# Side-chain swaps in a minibinder against a Shewanella HNH nuclease domain-containing protein

The target is an HNH nuclease domain-containing protein from Shewanella, and the sequence shown may be just one domain of it.

Target sequence: MGNFYHDLNALMSLEESERERLIQARIGQGKFRQDVIKVWGGEICAVTLTPIKEMLVASHIKAWRSCETTNERLDGANGVLLCAHIDRLFDQHLITFKRVGNEYRLKLSDKLDRALLKQLGIVEGDALATGKLKTDDISRFERYLEHHQNIFDQLNIEG

The site is mostly helical. It includes hydrophobic target residues (F4, Y5, L8, M12, I23, I27), polar and charged ones (E16, R19, E20, Q24, K31), and a separate stretch around T70 and N71. The binder has 64 residues and meets the site with two helices.

Starting binder sequence: SNEENERIAEEYAKKIQKTLDQSNEEIFAILEAGGTDEEVEAVRKSGAKTALALLRAMEEVMAQ

All structures and binding effects here are computed, not measured. Each variant is made from, and compared with, the incumbent, meaning the best design so far. Swaps always refer to the binder.

## Contacts along both helices

D37→A probably impairs binding. Binder D37, early in helix 2, rests against target T69 and T70 and hydrogen-bonds to the backbone of N71. Alanine cannot make that side-chain bond, which may explain the decline. The variant cannot be placed reliably on the target, so its contacts are unknown.

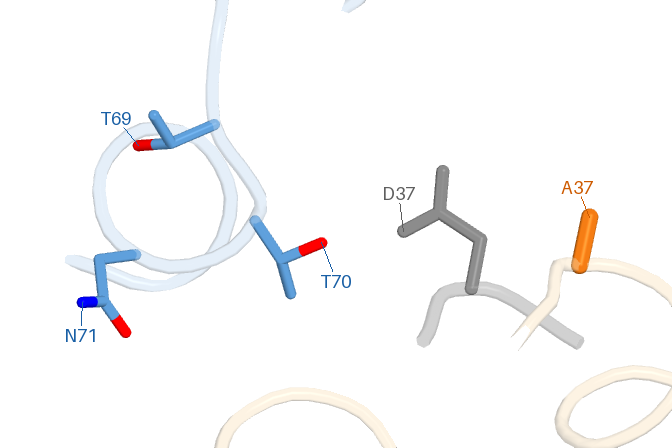
D37→A beside target T69, T70 and N71, with the old side chain in gray, the new one in orange and target residues in blue. The close-ups each come from a single predicted structure, whose polar contacts are dashed; only those that persist from model to model count as bonds in the text.

A48→N is predicted to be unfavorable for binding. Binder A48 sits midway along helix 2, against target Q24. The variant's placement is uncertain, but a larger, polar amide plausibly fits poorly where a methyl group lies close to the target.

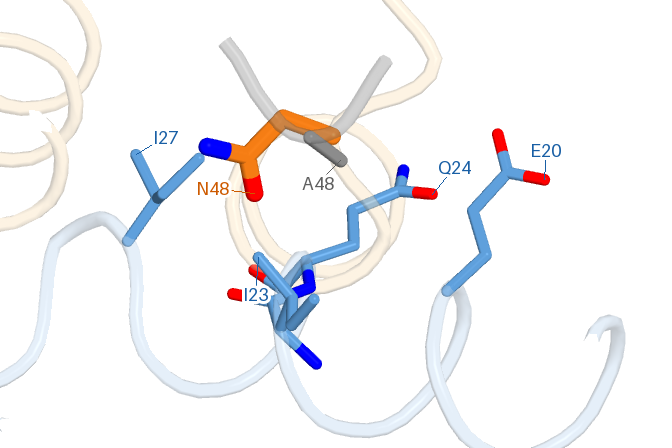
A48→N laid onto the earlier design's pose, with target E20, I23, Q24 and I27.

Under Q17→R + E59→M, the interface is expected to weaken. Binder Q17 in helix 1 touches target G2 and hydrogen-bonds to the backbone of N3 and F4, while binder E59, late in helix 2, lies against target M12 and forms a salt bridge with R19. Methionine cannot keep that bridge, and arginine may not reproduce the backbone bonds. No dependable pose emerges, and either swap could be responsible.

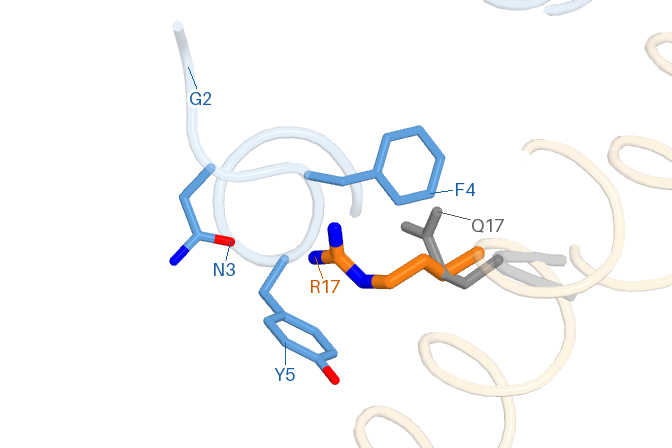
Q17→R with target G2, N3, F4 and Y5.

Binding strength for the A9→D + D37→L variant seems lower in the model than for the incumbent. Binder A9 in helix 1 lies against target Y5, so aspartate would bring a charge up to an aromatic ring. Leucine at 37, like alanine, cannot hydrogen-bond to target N71. Both are plausible costs, though the paired swaps and an unresolved pose leave the cause open.

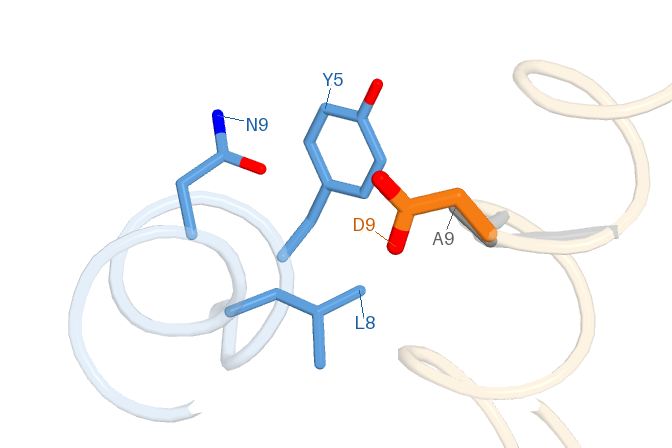
A9→D laid onto the earlier design's pose, with target Y5, L8 and N9.

## The face around target R19 and the ring of Y5

The L52→Q variant is predicted to bind less avidly than the incumbent. Binder L52 in helix 2 nestles among target E16, R19 and E20. Although charged at their tips, these residues have aliphatic stems that a leucine can cover. Glutamine probably does this less well, but the model offers no trustworthy arrangement to inspect.

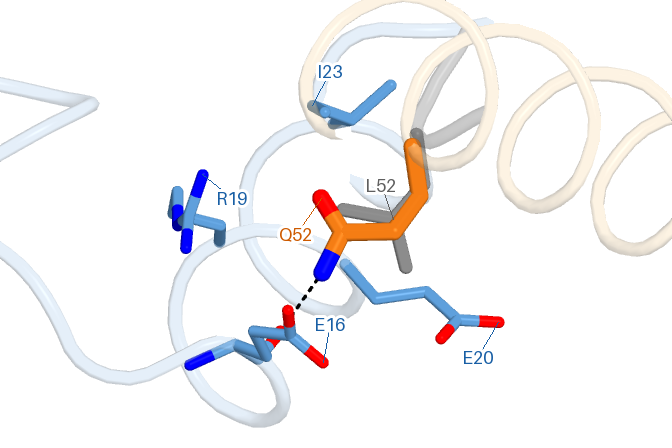
L52→Q with target E16, R19, E20 and I23.

G47→A + L55→K probably impairs binding. Both positions are in helix 2, where binder G47 grazes target I27 and binder L55 leans on target R19. Lysine would set a positive charge beside that arginine, and alanine adds bulk where there may be little room. The variant finds no clear binding position, and the two effects cannot be separated.

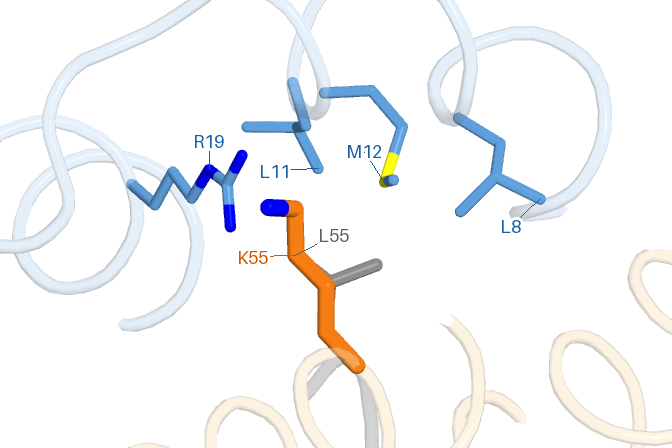
L55→K laid onto the earlier design's pose, with target L8, L11, M12 and R19.

L52→I is computed to be roughly neutral for binding. Isoleucine keeps target R19 and E20 and trades E16 for I23. Elsewhere, binder Q17 loses touch with target G2, and binder R44 stops packing against target Q24. Together with the glutamine result, this suggests that hydrophobicity matters more at 52 than exact shape. The incumbent keeps leucine.

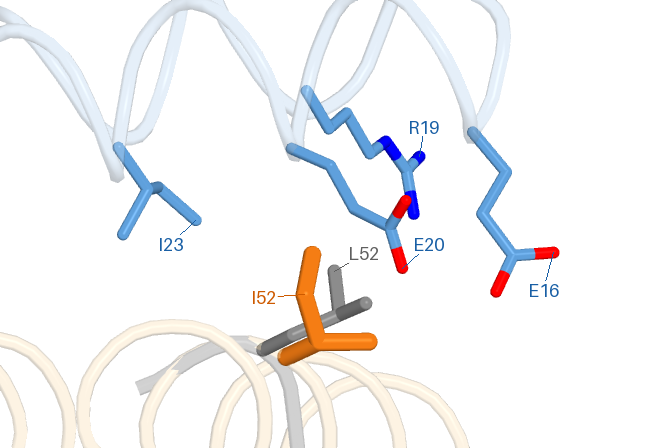
L52→I with target E16, R19, E20 and I23.

Under A9→V + E59→M, the modelled interface becomes weaker. Valine puts a branched side chain, less suited to a helix, where binder A9 meets target Y5. Methionine again removes the acid that pairs with target R19. Either could matter, and the pose is too uncertain to read.

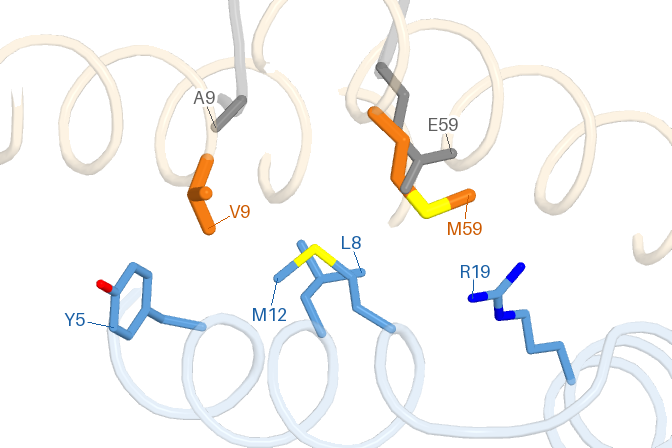
E59→M + A9→V with target Y5, L8, M12 and R19.

Predicted binding strength for the A9→M + E59→S variant is lower than for the incumbent. Methionine needs much more space beside target Y5, and serine cannot form a salt bridge with target R19. Again the placement is unreliable. Every variant that changes binder A9 or E59 fares worse, but none tests either position alone.

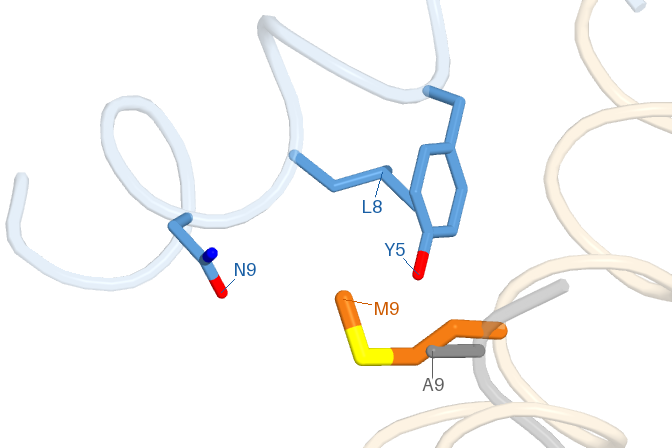
A9→M with target Y5, L8 and N9.

## Around target I27, E16 and N71

The L20→I + R44→I variant is expected to bind more avidly than the incumbent. In helix 1, binder I20 keeps the leucine's contacts with target F4 and I27 and adds R26. In helix 2, binder R44 touches target Q24 and hydrogen-bonds to its backbone, whereas I44 gives up the bond and packs against both Q24 and I27. Fuller hydrophobic cover around target I27 may explain the gain, although neither swap can be credited alone. Both are carried forward.

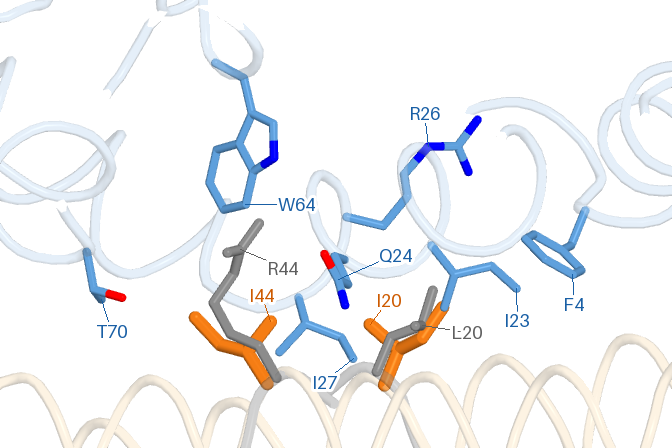
R44→I + L20→I with target F4, I23, Q24, R26, I27, W64 and T70.

R56→H probably makes little difference to binding. The salt bridge from binder R56, late in helix 2, to target E16 becomes a hydrogen bond from histidine. A polar partner for E16 thus appears sufficient, even without a full positive charge. Arginine stays in the incumbent.

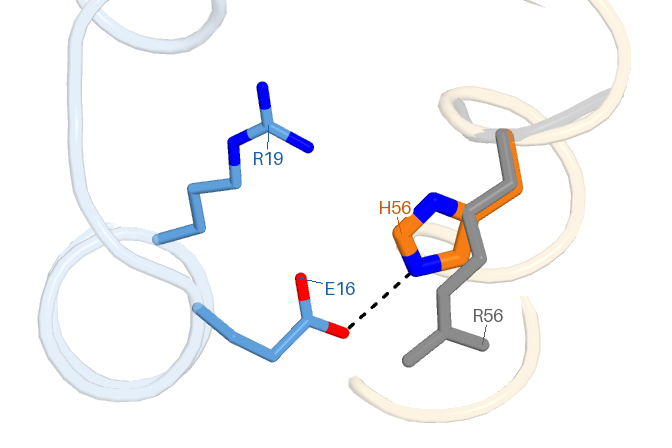
R56→H with target E16 and R19.

N24→S + D37→E is predicted to be favorable for binding. Binder N24 in helix 1 contacts target I27 and hydrogen-bonds to the backbone of G28, while the smaller serine only brushes I27. Binder D37 by now merely rests on target N71, and the longer glutamate forms a hydrogen bond with it. In addition, binder I27 settles against target I27 and K31, and binder E41 against target T70. The gain could come from the glutamate's reach, from closer seating around the serine, or from both. The pair joins the incumbent.

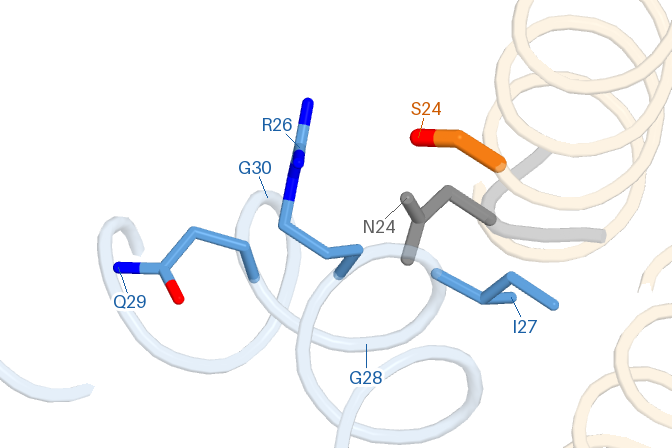
N24→S with target R26, I27, G28, Q29 and G30.

Under V40→L, the interface is expected to become stronger. Binder V40 in helix 2 is in marginal contact with target K31 and L74, and leucine is similarly light on T70, N71 and L74. Binder A13 regains target Y5, while binder Q17 loses a hydrogen bond to target R26 and binder E41 slips off target T70. These contacts do not clearly explain the gain, though leucine's greater helix propensity may contribute. L40 is carried forward.

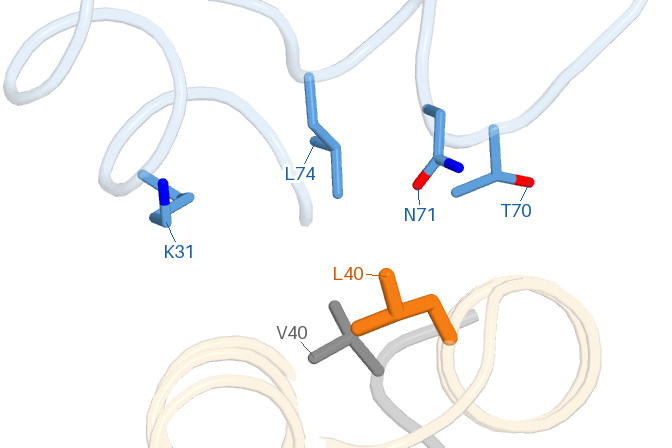
V40→L with target K31, T70, N71 and L74.

## The inner face of helix 2 and the start of helix 1

Computed binding strength for the A48→G variant is far lower than for the incumbent. Binder A48 now packs against target I23, whereas glycine only skims E20, I23, Q24 and I27. Binder L52 also loses its contact with target I23. Removing the methyl group probably leaves a gap and loosens the helix. Since asparagine also fares worse, the position appears to need a small, nonpolar side chain.

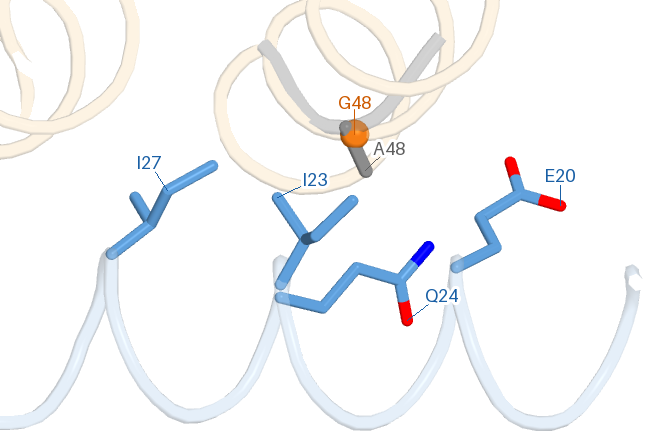
A48→G with target E20, I23, Q24 and I27.

The G47→Q variant is predicted to bind far less avidly than the incumbent. Glutamine, like the glycine, makes only glancing contact with target I27, but its surroundings shift. Binder I20 loses target R26, binder I27 loses target I27, and binder E37 trades its hydrogen bond to target N71 for one to T70. Binder I44 gains contact with target I27. The added bulk may disturb how the helices sit, a reading consistent with the earlier decline of the pair containing G47→A.

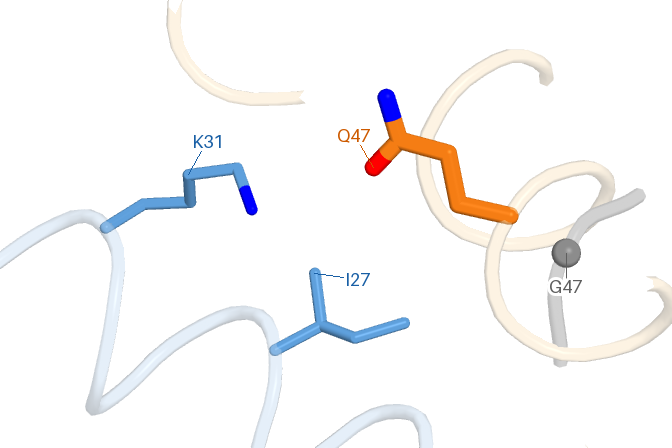
G47→Q with target I27 and K31.

E10→S probably leaves binding about the same. Binder E10 in helix 1 lies against target Y5, which the shorter serine scarcely reaches. That contact seems dispensable, perhaps because binder A9 and A13 also cover the ring. The incumbent retains glutamate.

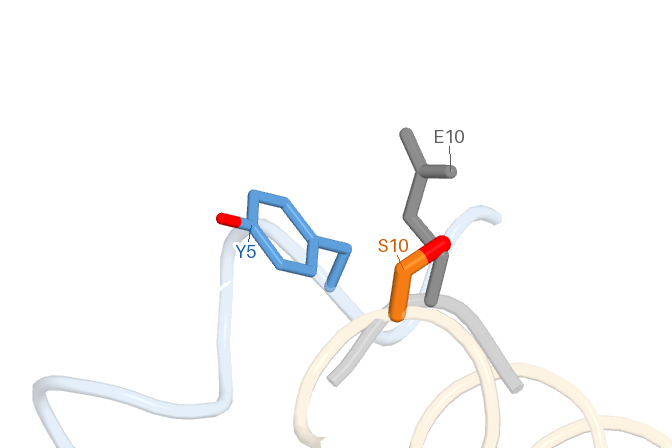
E10→S with target Y5.

L40→I is modelled as unfavorable for binding. Isoleucine packs against target K31 in place of leucine's light contacts with T70, N71 and L74, and farther along helix 2, binder L55 loses target R19. Both valine and isoleucine branch at the β carbon and both trail leucine, so shape or helix preference may count for more here than one firmer contact.

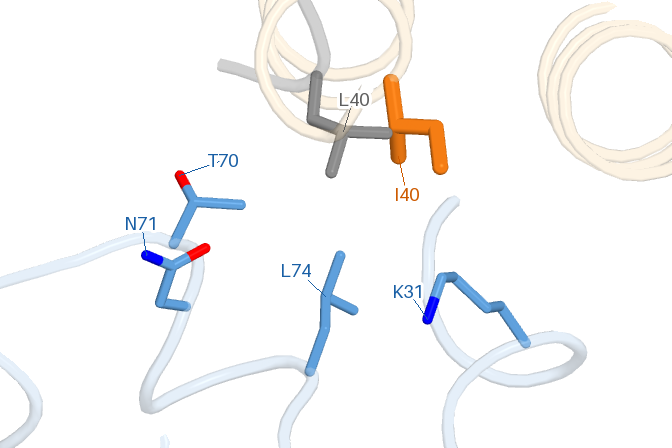
L40→I with target K31, T70, N71 and L74.

## What the target wants from a binder

The best design carries L20→I + N24→S + D37→E + V40→L + R44→I. It is predicted to bind far better than the starting design, and its interface is modelled with confidence.

Final binder sequence: SNEENERIAEEYAKKIQKTIDQSSEEIFAILEAGGTEEELEAVIKSGAKTALALLRAMEEVMAQ

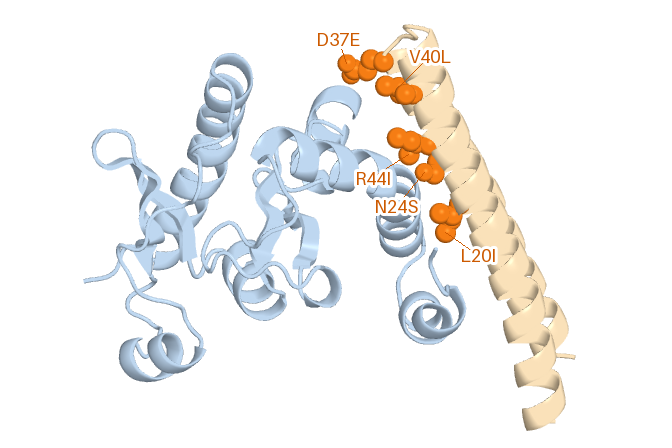
The whole final complex, with the target in pale blue, the binder in pale orange and side chains that differ from the start as orange spheres.

The predictions favor a largely hydrophobic center around target I23 and I27. Binder I20 covers target F4, R26 and I27, binder I27 meets target I27 and K31, and binder I44 lies against target Q24 and W64. On helix 2, the model prefers glycine at 47, alanine at 48 against target I23, and leucine or isoleucine at 52 across target R19, E20 and I23. Leucine is favored at 40 despite its light contacts. Support for I20 and I44, as for S24 and E37, comes only from paired swaps.

Toward the edges, the predictions favor keeping polar anchors: binder E37 bonded to target T70 and N71, binder Q17 to the backbone of target F4, and binder E59 paired with target R19. Binder A9 against target Y5 and binder L55 against target R19 also seem worth keeping, although they, like Q17 and E59, are never changed alone. There is latitude at binder 56, where arginine or histidine can partner target E16, and at binder 10, which tolerates serine.

The largest predicted losses come from glutamine at binder 47 and glycine at 48. The predictions also disfavor polar amides at 48 and 52, β-branched residues at 40, and nonpolar replacements for the acid at 37.